Q: The target is shikimate kinase from Chlamydia: MNIFLCGLPTVGKTLFGKAFAKYLSISFFDIDDLIVSNYSNKLYSSAREVFQAVGEKEFASLEVQALLALPPNHSIIALGGGTIMHQEAFDIIKNKGTLVYLSLPITDIYKRLLQRGLPARFEKAASVKEVLQQRINRMQCIADYHFPLNHVNLLDEHSLSSACESLNTLLNL

The starting design is an 83-residue minibinder: GLFSEFFGRRTWRAIFKLLARAFGIDVDIDAFFREYKTPREQLAEFLRRYGSPEVRREFLRLYRIYFIDREPPTEADLDRLLE

In silico complex, binder last:
């Protein structure tokens, strides 16, 4: 079985996902990294750059291709921010494994985004909070599991290990 | 409300498994969920059978832990469910 992780930007999908894969002694994949590594123009070093170059429709096609190339089981996969918004991508995810929504309070996400700088698709910041909430509603609706990270310190090995144990328990109930 | 557009169905089922373990309730939750198809029916029947004050409090605690983006139910909500 594969375990797919979704969540808003800054929730810690990659940091937590790598830790969880290590905890389970299985492979970790980041869809955005797969897209970048497979993209023919090696001048691009980030999924953001690829997205800007090809646009939303072609980027969704690259996401689907990356998902189809994943192993049939035994992996933790961190999804991109928009991956679950596309029906074809979601259908592949549901066929290949279980979807976990990693959550934080929207106020914590917003605070982290202000520190980091808003993603390009939120630069018209008239209702950034509303856009975030719409994404939360989608993930809440489609995810098999909800797992909060609001009490997890991703920089503390003890906290991270405890969270991995908790998620493993949840997944095996 | 409590049951509108219900999400996280496996976490919802896991909460019931955690309750059964915590209180030594002899129930096959997977079979229970096959019999009662909606979240409303599942919670109503579970609390009707096993819903001591302690079980209800633990349900509310687990709900708040896992569904941080949703309005948590109150004791009054649970009372209305069982009417």
């Amino acid at each position: 079985m594969n375990i797919f992780l979704c969540g808003l930007p800054t929730v810690g999908k990659t940091l937590f996902g790598k830790a969880f894969a290590k905890y389970l002694s299985i492979s970790f994949f980041d869809i955005d990294d797969l897209i970048v590594s497979n993209y023919s123009n090696k001048l691009y070093s980030s999924a953001r750059e690829v997205f800007q170059a090809v646009g939303e429709k072609e980027f969704a096609s690259l996401e689907v291709q990356a998902l189809l190339a994943l192993p049939p089981n035994h992996s933790i996969i961190a999804l991109g921010g928009g991956t679950i918004m596309h029906q074809e991508a979601f259908d592949i995810i549901k066929n290949k494994g279980t979807l976990v929504y990693l959550s934080l309070p929207i106020t914590d996400i917003y605070k982290r985004l202000l520190q980091r700088g808003l993603p390009a698709r939120f630069e018209k910041a008239a209702s950034v909070k509303e856009v975030l909430q719409q994404r939360i509603n989608r993930m809440q609706c489609i995810a098999d599991y909800h797992f909060p990270l609001n009490h997890v310190n991703l920089l503390d090995e003890h906290s991270l290990s405890s969270a991995c144990e908790s998620l493993n328990t949840l997944l095996n109930l | 409300g409590l049951f509108s557009e219900f999400f996280g169905r496996r976490t919802w089922r896991a909460i019931f498994k955690l309750l059964a373990r915590a209180f030594g309730i002899d129930v096959d939750i997977d079979a229970f969920f096959r019999e009662y198809k909606t979240p409303r029916e599942q919670l109503a029947e579970f609390l009707r059978r096993y819903g001591s004050p302690e079980v209800r409090r633990e349900f509310l605690r687990l709900y708040r832990i896992y569904f941080i983006d949703r309005e948590p139910p109150t004791e009054a909500d649970l009372d209305r469910l069982l009417e």

Where does it sit?

A: The site centers on the target's Y145 to P148 strand and the loop residues just before it, A143 and D144. Around them lie T98, Y101, S103 to P105, the helix bearing I136, Q140 and C141, and L170 and L173 at the C-terminus. All structures and outcomes here are computed, not measured. Each mutant is built on the best design so far, the working design, and compared with it.

Q: Binder F7 is a loop residue resting on target Q140 and C141. Does F7P improve binding?

A: No, it is predicted to be roughly neutral, so F7 stays. Proline only grazes target Q140 and H146, which suggests the aromatic ring brings little net benefit.

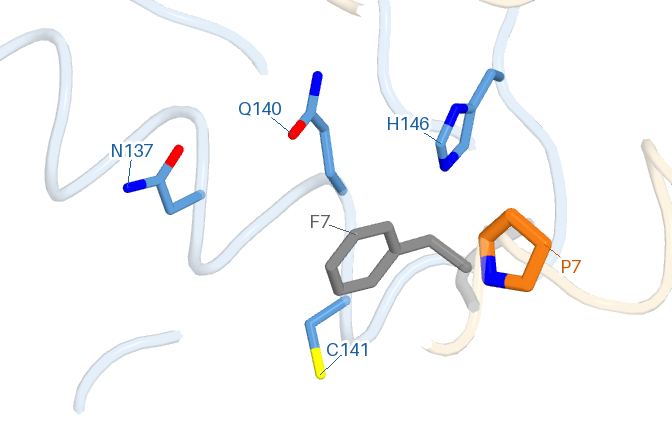
F7P, with the old side chain gray, the new one orange, and target N137, Q140, C141 and H146 blue. Dashes in these pictures mark polar contacts in a single prediction; the text goes by what most predictions agree on, which may be fewer bonds.

Q: K17, in the binder's first helix, lies against target L173 and hydrogen-bonds to its backbone. Does binding go down after K17S?

A: Yes, predicted binding goes down. The mutant has no reliable placement, but serine is probably too short to reach L173 as lysine does.

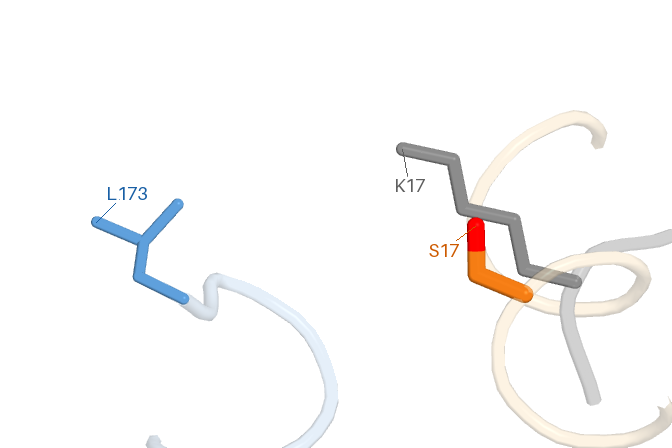
K17S beside target L173.

Q: T11, in the same helix, hydrogen-bonds to the backbone of target H146. What happens with T11G?

A: Binding is expected to fall. The new contacts are uncertain, though glycine has no hydroxyl to make that bond and tends to loosen helices. Either could contribute.

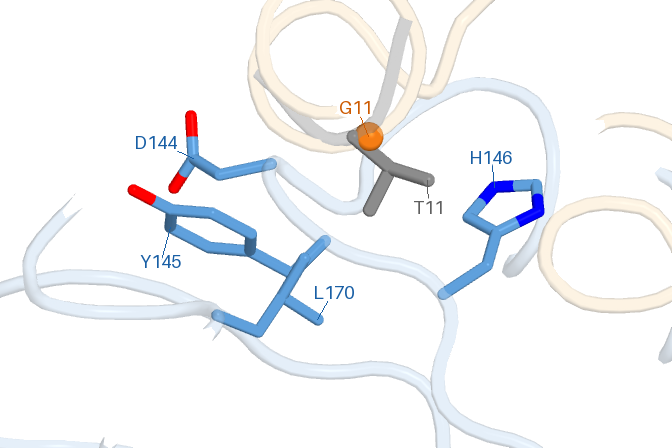
T11G laid onto the working design's pose, near target Y145 and H146.

Q: Besides F7 on target Q140 and C141, binder L18 touches target L173, and the binder's loop residue I68 lies on target S103, L104, P105 and P148. Does F7P/L18M/I68P improve binding?

A: No, it makes predicted binding worse and leaves the pose unresolved. Since F7P alone is about neutral, suspicion falls on the other two substitutions, but this mutant cannot separate them.

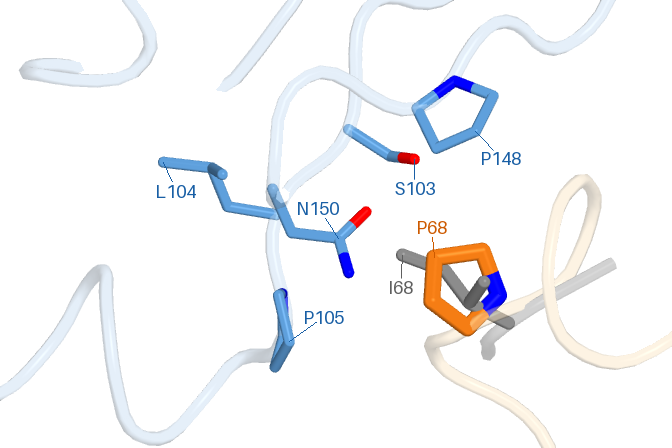
I68P with target S103, L104, P105 and P148.

Q: Does binding drop with I68M alone, which changes the side chain on that S103 to P105 and P148 patch?

A: Yes, it is predicted to drop. No dependable structure emerges, but the patch may suit compact, branched isoleucine better than long, flexible methionine.

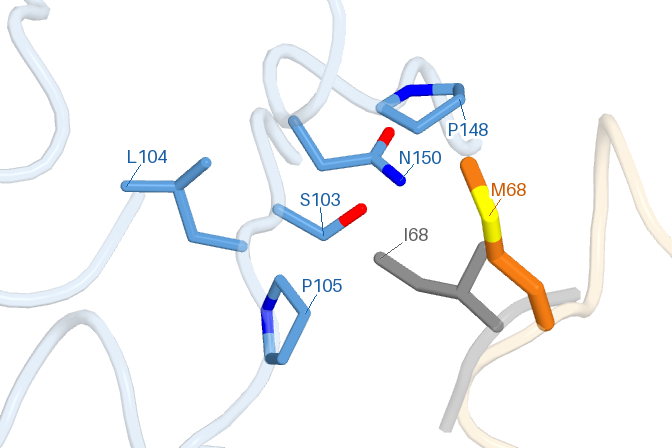
I68M overlaid on the working design's pose, by target S103, L104, P105 and P148.

Q: Back at binder T11 and its bond to the target H146 backbone, what happens with T11I?

A: Computed binding goes down, with no clear pose. Isoleucine keeps threonine's branching but, like glycine, lacks the hydroxyl, which points to the hydrogen bond as the useful feature.

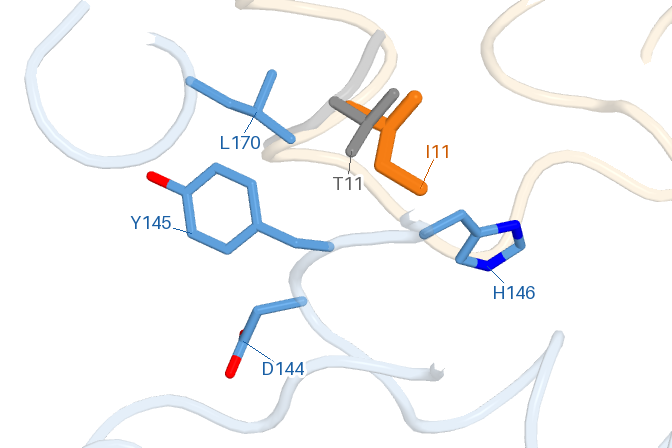
T11I superimposed on the working design's pose, near target Y145, H146 and L170.

Q: F7Y adds a hydroxyl to the binder ring that meets target Q140 and C141. Does it improve binding?

A: No, the prediction is about level, and the working design is unchanged. Tyrosine keeps both contacts, while binder Y66 loses its packing against target L170. The hydroxyl seems to offer no advantage.

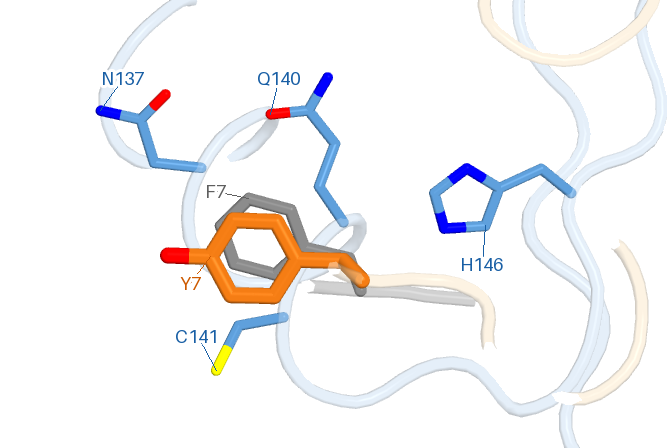
F7Y with target N137, Q140, C141 and H146.

Q: The binder's loop residue G8 only brushes target Q140, A143, D144 and H146. Does binding go down after G8K?

A: Yes, modelled binding weakens, and the binder cannot be placed with confidence. There may be too little room for lysine, or the loop may need a backbone shape that favors glycine.

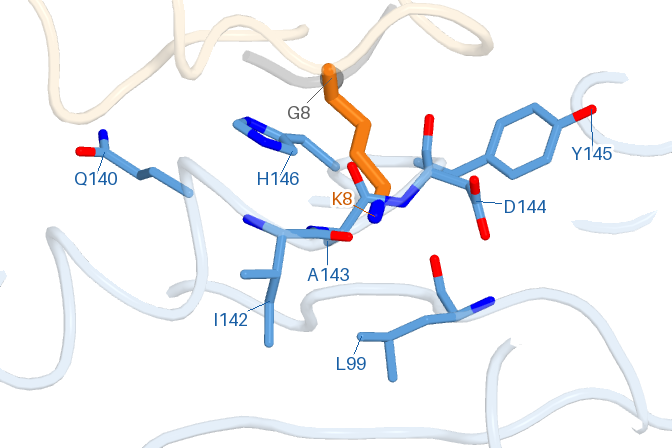
G8K laid onto the working design's pose, among target Q140, A143, D144 and H146.

Q: Binder T11 bonds to target H146, L18 rests on target L173, and the loop residue R70 skims target Q140. What happens with T11S/L18V/R70Y?

A: Binding is expected to decline, and the contacts are unresolved. Serine keeps a hydroxyl but loses a methyl, valine shortens the reach, and tyrosine removes a charge. Any of these might be responsible.

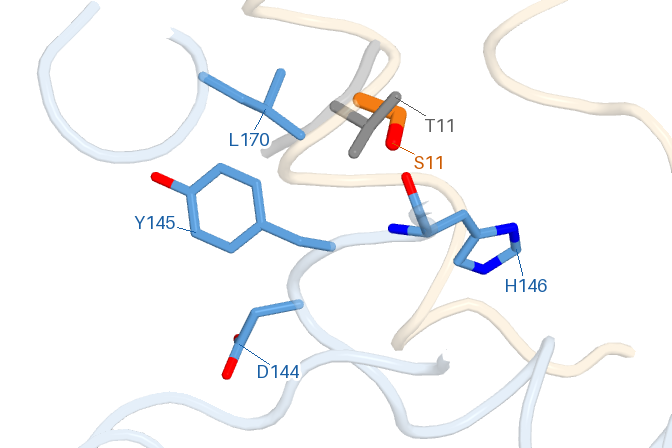
T11S overlaid on the working design's pose, near target D144, Y145 and H146.

Q: F7G removes the binder side chain lying on target Q140 and C141 altogether. Does it improve binding?

A: Yes, predicted binding improves greatly, and this becomes the working design. Binder G7, G8 and R9 gain backbone-to-backbone hydrogen bonds with target Q140, A143 and D144 respectively, and binder T11 now packs against target Y145. Binder R10 loses its salt bridge to target D144, and binder D69 its contact with target I136. Glycine probably lets the loop bend and approach the target backbone in a way that phenylalanine, tyrosine and proline do not.

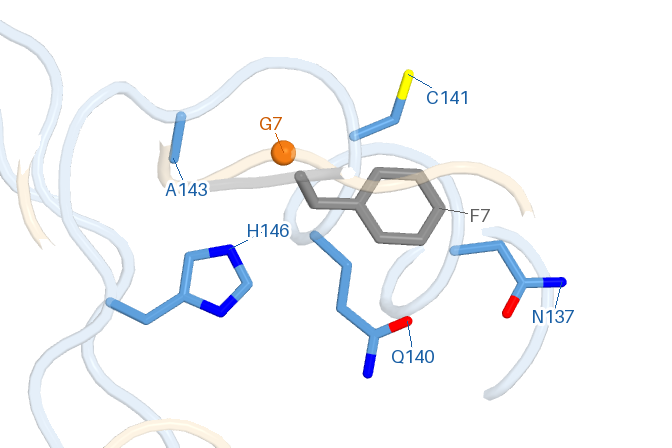
F7G with target Q140, C141, A143 and H146.

Q: In the binder's later loop, F67 leans on target H146. Does binding fall after F67N?

A: Yes, it is predicted to fall sharply, with no trustworthy pose. Small, polar asparagine probably cannot replace the broad surface that a phenyl ring offers the histidine.

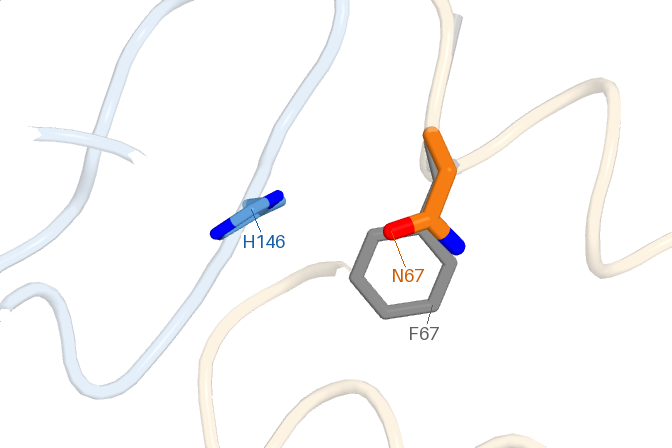
F67N superimposed on the working design's pose, beside target H146.

Q: What happens with F67S, at the same contact with target H146?

A: Computed binding is again far weaker, and the placement is uncertain. Serine is smaller still and would presumably leave H146 uncovered.

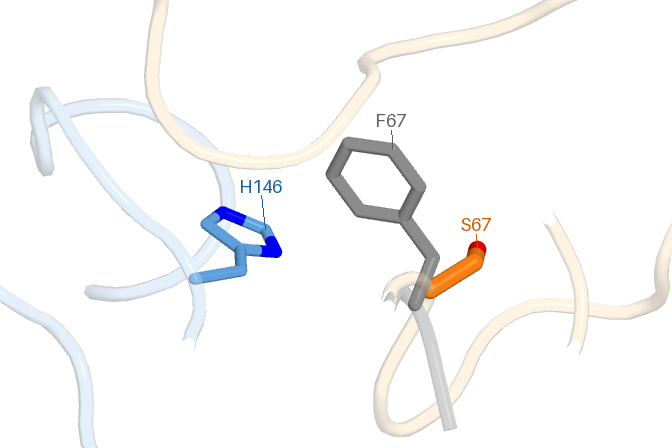
F67S laid onto the working design's pose, beside target H146.

Q: Does F67H, which swaps the ring on target H146 for a different one, improve binding?

A: No, it makes predicted binding much worse, so F67 stays. The binder shifts, and its H67 only grazes target P148. Binder G8 and R9 lose their backbone bonds, and R10 trades a hydrogen bond to target T98 for a salt bridge with D144. New packing of binder R64 on target H151 and binder Y66 on target F147 does not compensate. The position seems to need a large nonpolar face, which none of the three replacements supplies.

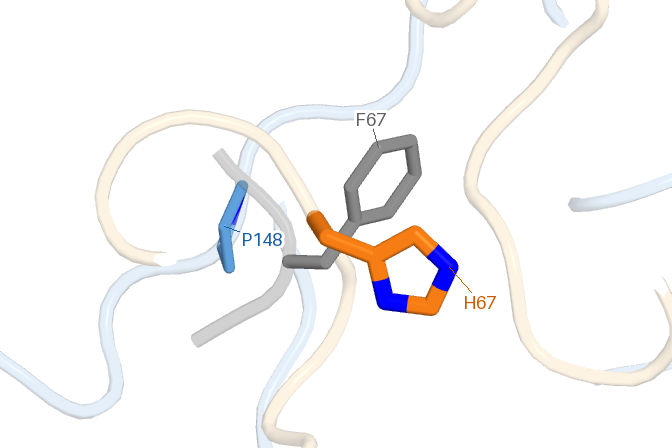
F67H near target P148, with the old binder laid onto the new pose.

Q: R9, in the binder's first helix, makes a backbone-to-backbone bond with target D144. Does binding go down after R9F?

A: No, it is predicted to go up instead, and R9F joins the working design. F9 only lightly touches target A143 and D144. Binder Y66 gains packing on target P148, while binder D69 gains target I136 and gives up its hydrogen bonds and packing with Q140. These contacts do not clearly explain the improvement.

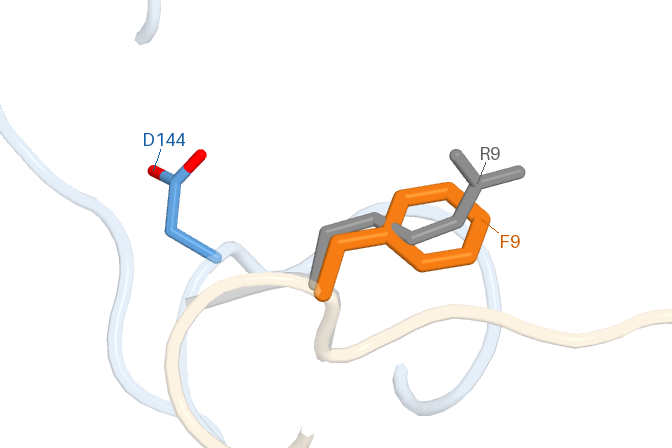
R9F beside target D144.

Q: Binder R10 also bonds backbone to backbone with target D144, and it lies against D144 and Y145. What happens with R10H?

A: Binding is expected to go down. Histidine keeps the same contacts, so they do not account for the loss. A long, positively charged side chain may be better suited beside the acidic D144.

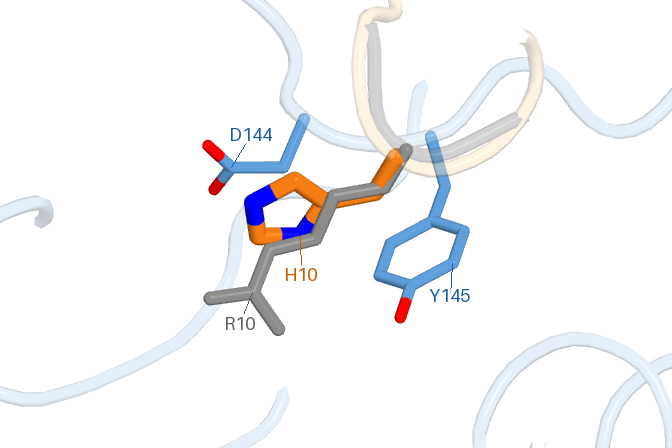
R10H with target D144 and Y145.

Q: Binder F9 brushes target A143 and D144, R10 sits on target D144 and Y145, and L18 on target L173. Does F9R/R10K/L18M improve binding?

A: Yes, predicted binding improves, and all three are carried forward. R9 regains its backbone bond to D144, K10 keeps arginine's contacts, and M18 still rests on L173. Lysine preserves the charge and methionine the nonpolar character, perhaps with a better fit, but no single substitution can take the credit. Since R9F helps on its own, restoring arginine is not necessarily a gain in itself.

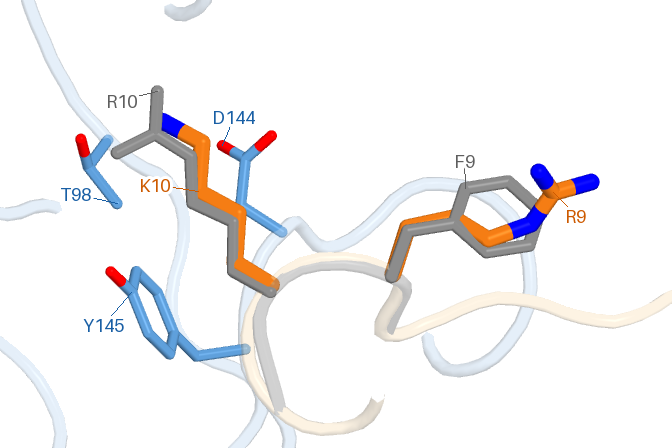
R10K and F9R with target T98, D144 and Y145.

Q: Binder G7 now only skims target Q140, C141, A143 and H146, G8 bonds to the target A143 backbone, and I68 covers target S103 to P105. Does binding drop after G7L/G8W/I68S?

A: Yes, modelled binding drops steeply, and the pose moves. L7 finds no stable partner, W8 packs against target Q140 and H146 and hydrogen-bonds to the latter, and S68 meets target H151. Binder K10 gains a salt bridge to target D144, T11 moves its packing from target Y145 to L170, and M18 picks up target T169. However, the backbone bonds from binder positions 8 to 10 are gone. Bulk in place of the glycines may pry that segment away, though losing I68 could also matter.

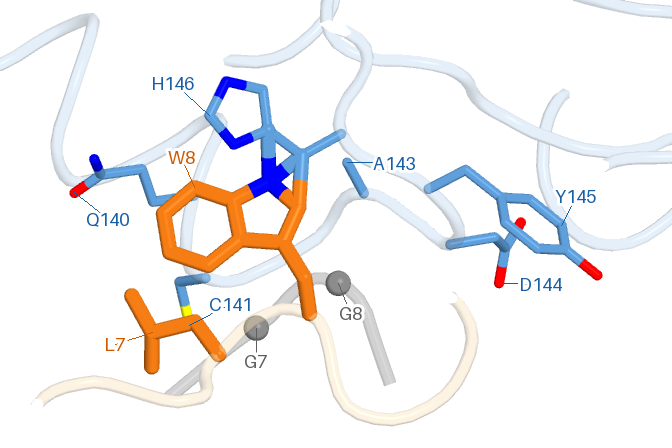
G8W and G7L with target Q140, A143, D144 and H146.

Q: Binder G8 bonds to target A143, T11 touches target Y145 and bonds to the H146 backbone, and M18 lies on target L173. What happens with G8K/T11N/M18Y?

A: Binding is predicted to be far weaker, with no reliable pose. G8K alone is unfavorable in the starting design, so it is a plausible contributor, but the other two substitutions are not isolated.

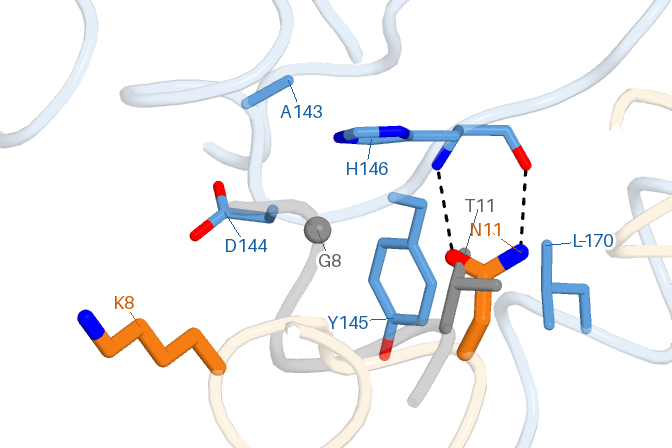
T11N and G8K with target A143, D144, Y145 and H146.

Q: Which design ranks best overall?

A: The one carrying F7G/R10K/L18M relative to the start, with far better predicted binding and a confidently modelled interface: GLFSEFGGRKTWRAIFKMLARAFGIDVDIDAFFREYKTPREQLAEFLRRYGSPEVRREFLRLYRIYFIDREPPTEADLDRLLE

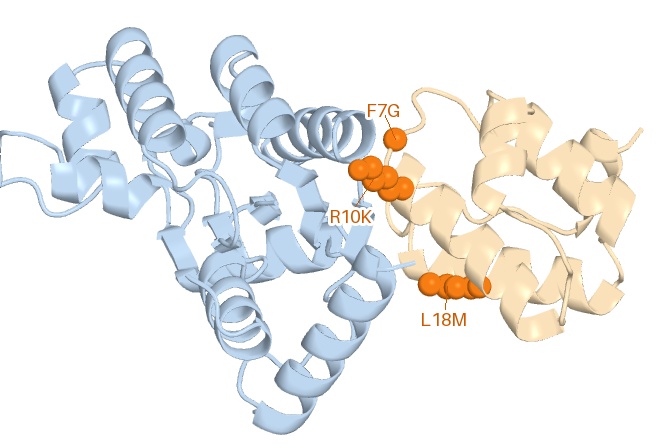
The final complex, with the target pale blue, the binder pale orange, and side chains that differ from the start as orange spheres.

Q: What does this target want from a binder?

A: The predictions favor close backbone pairing between binder positions 8 to 10 and target A143 and D144. Glycine at 7 and 8 appears to allow it. Position 9 can hold arginine or phenylalanine, while 10 suits lysine or arginine over histidine. Threonine at 11 offers both a hydroxyl for the target H146 backbone and packing against Y145.

Farther along the binder helix, A14, a long lysine at 17 and methionine or leucine at 18 gather around target L173. In the binder's other contact segment, Y66 meets target P148 and L170, phenylalanine at 67 covers target H146, isoleucine at 68 fits target S103 to P105, and D69 hydrogen-bonds to target Y101 and touches I136.

The predictions argue against adding bulk at 8, removing the hydroxyl at 11, shortening K17 or replacing I68, and strongly against a smaller, polar residue at 67. Mutants that gain side-chain contacts while losing the backbone pairing are predicted to bind much worse.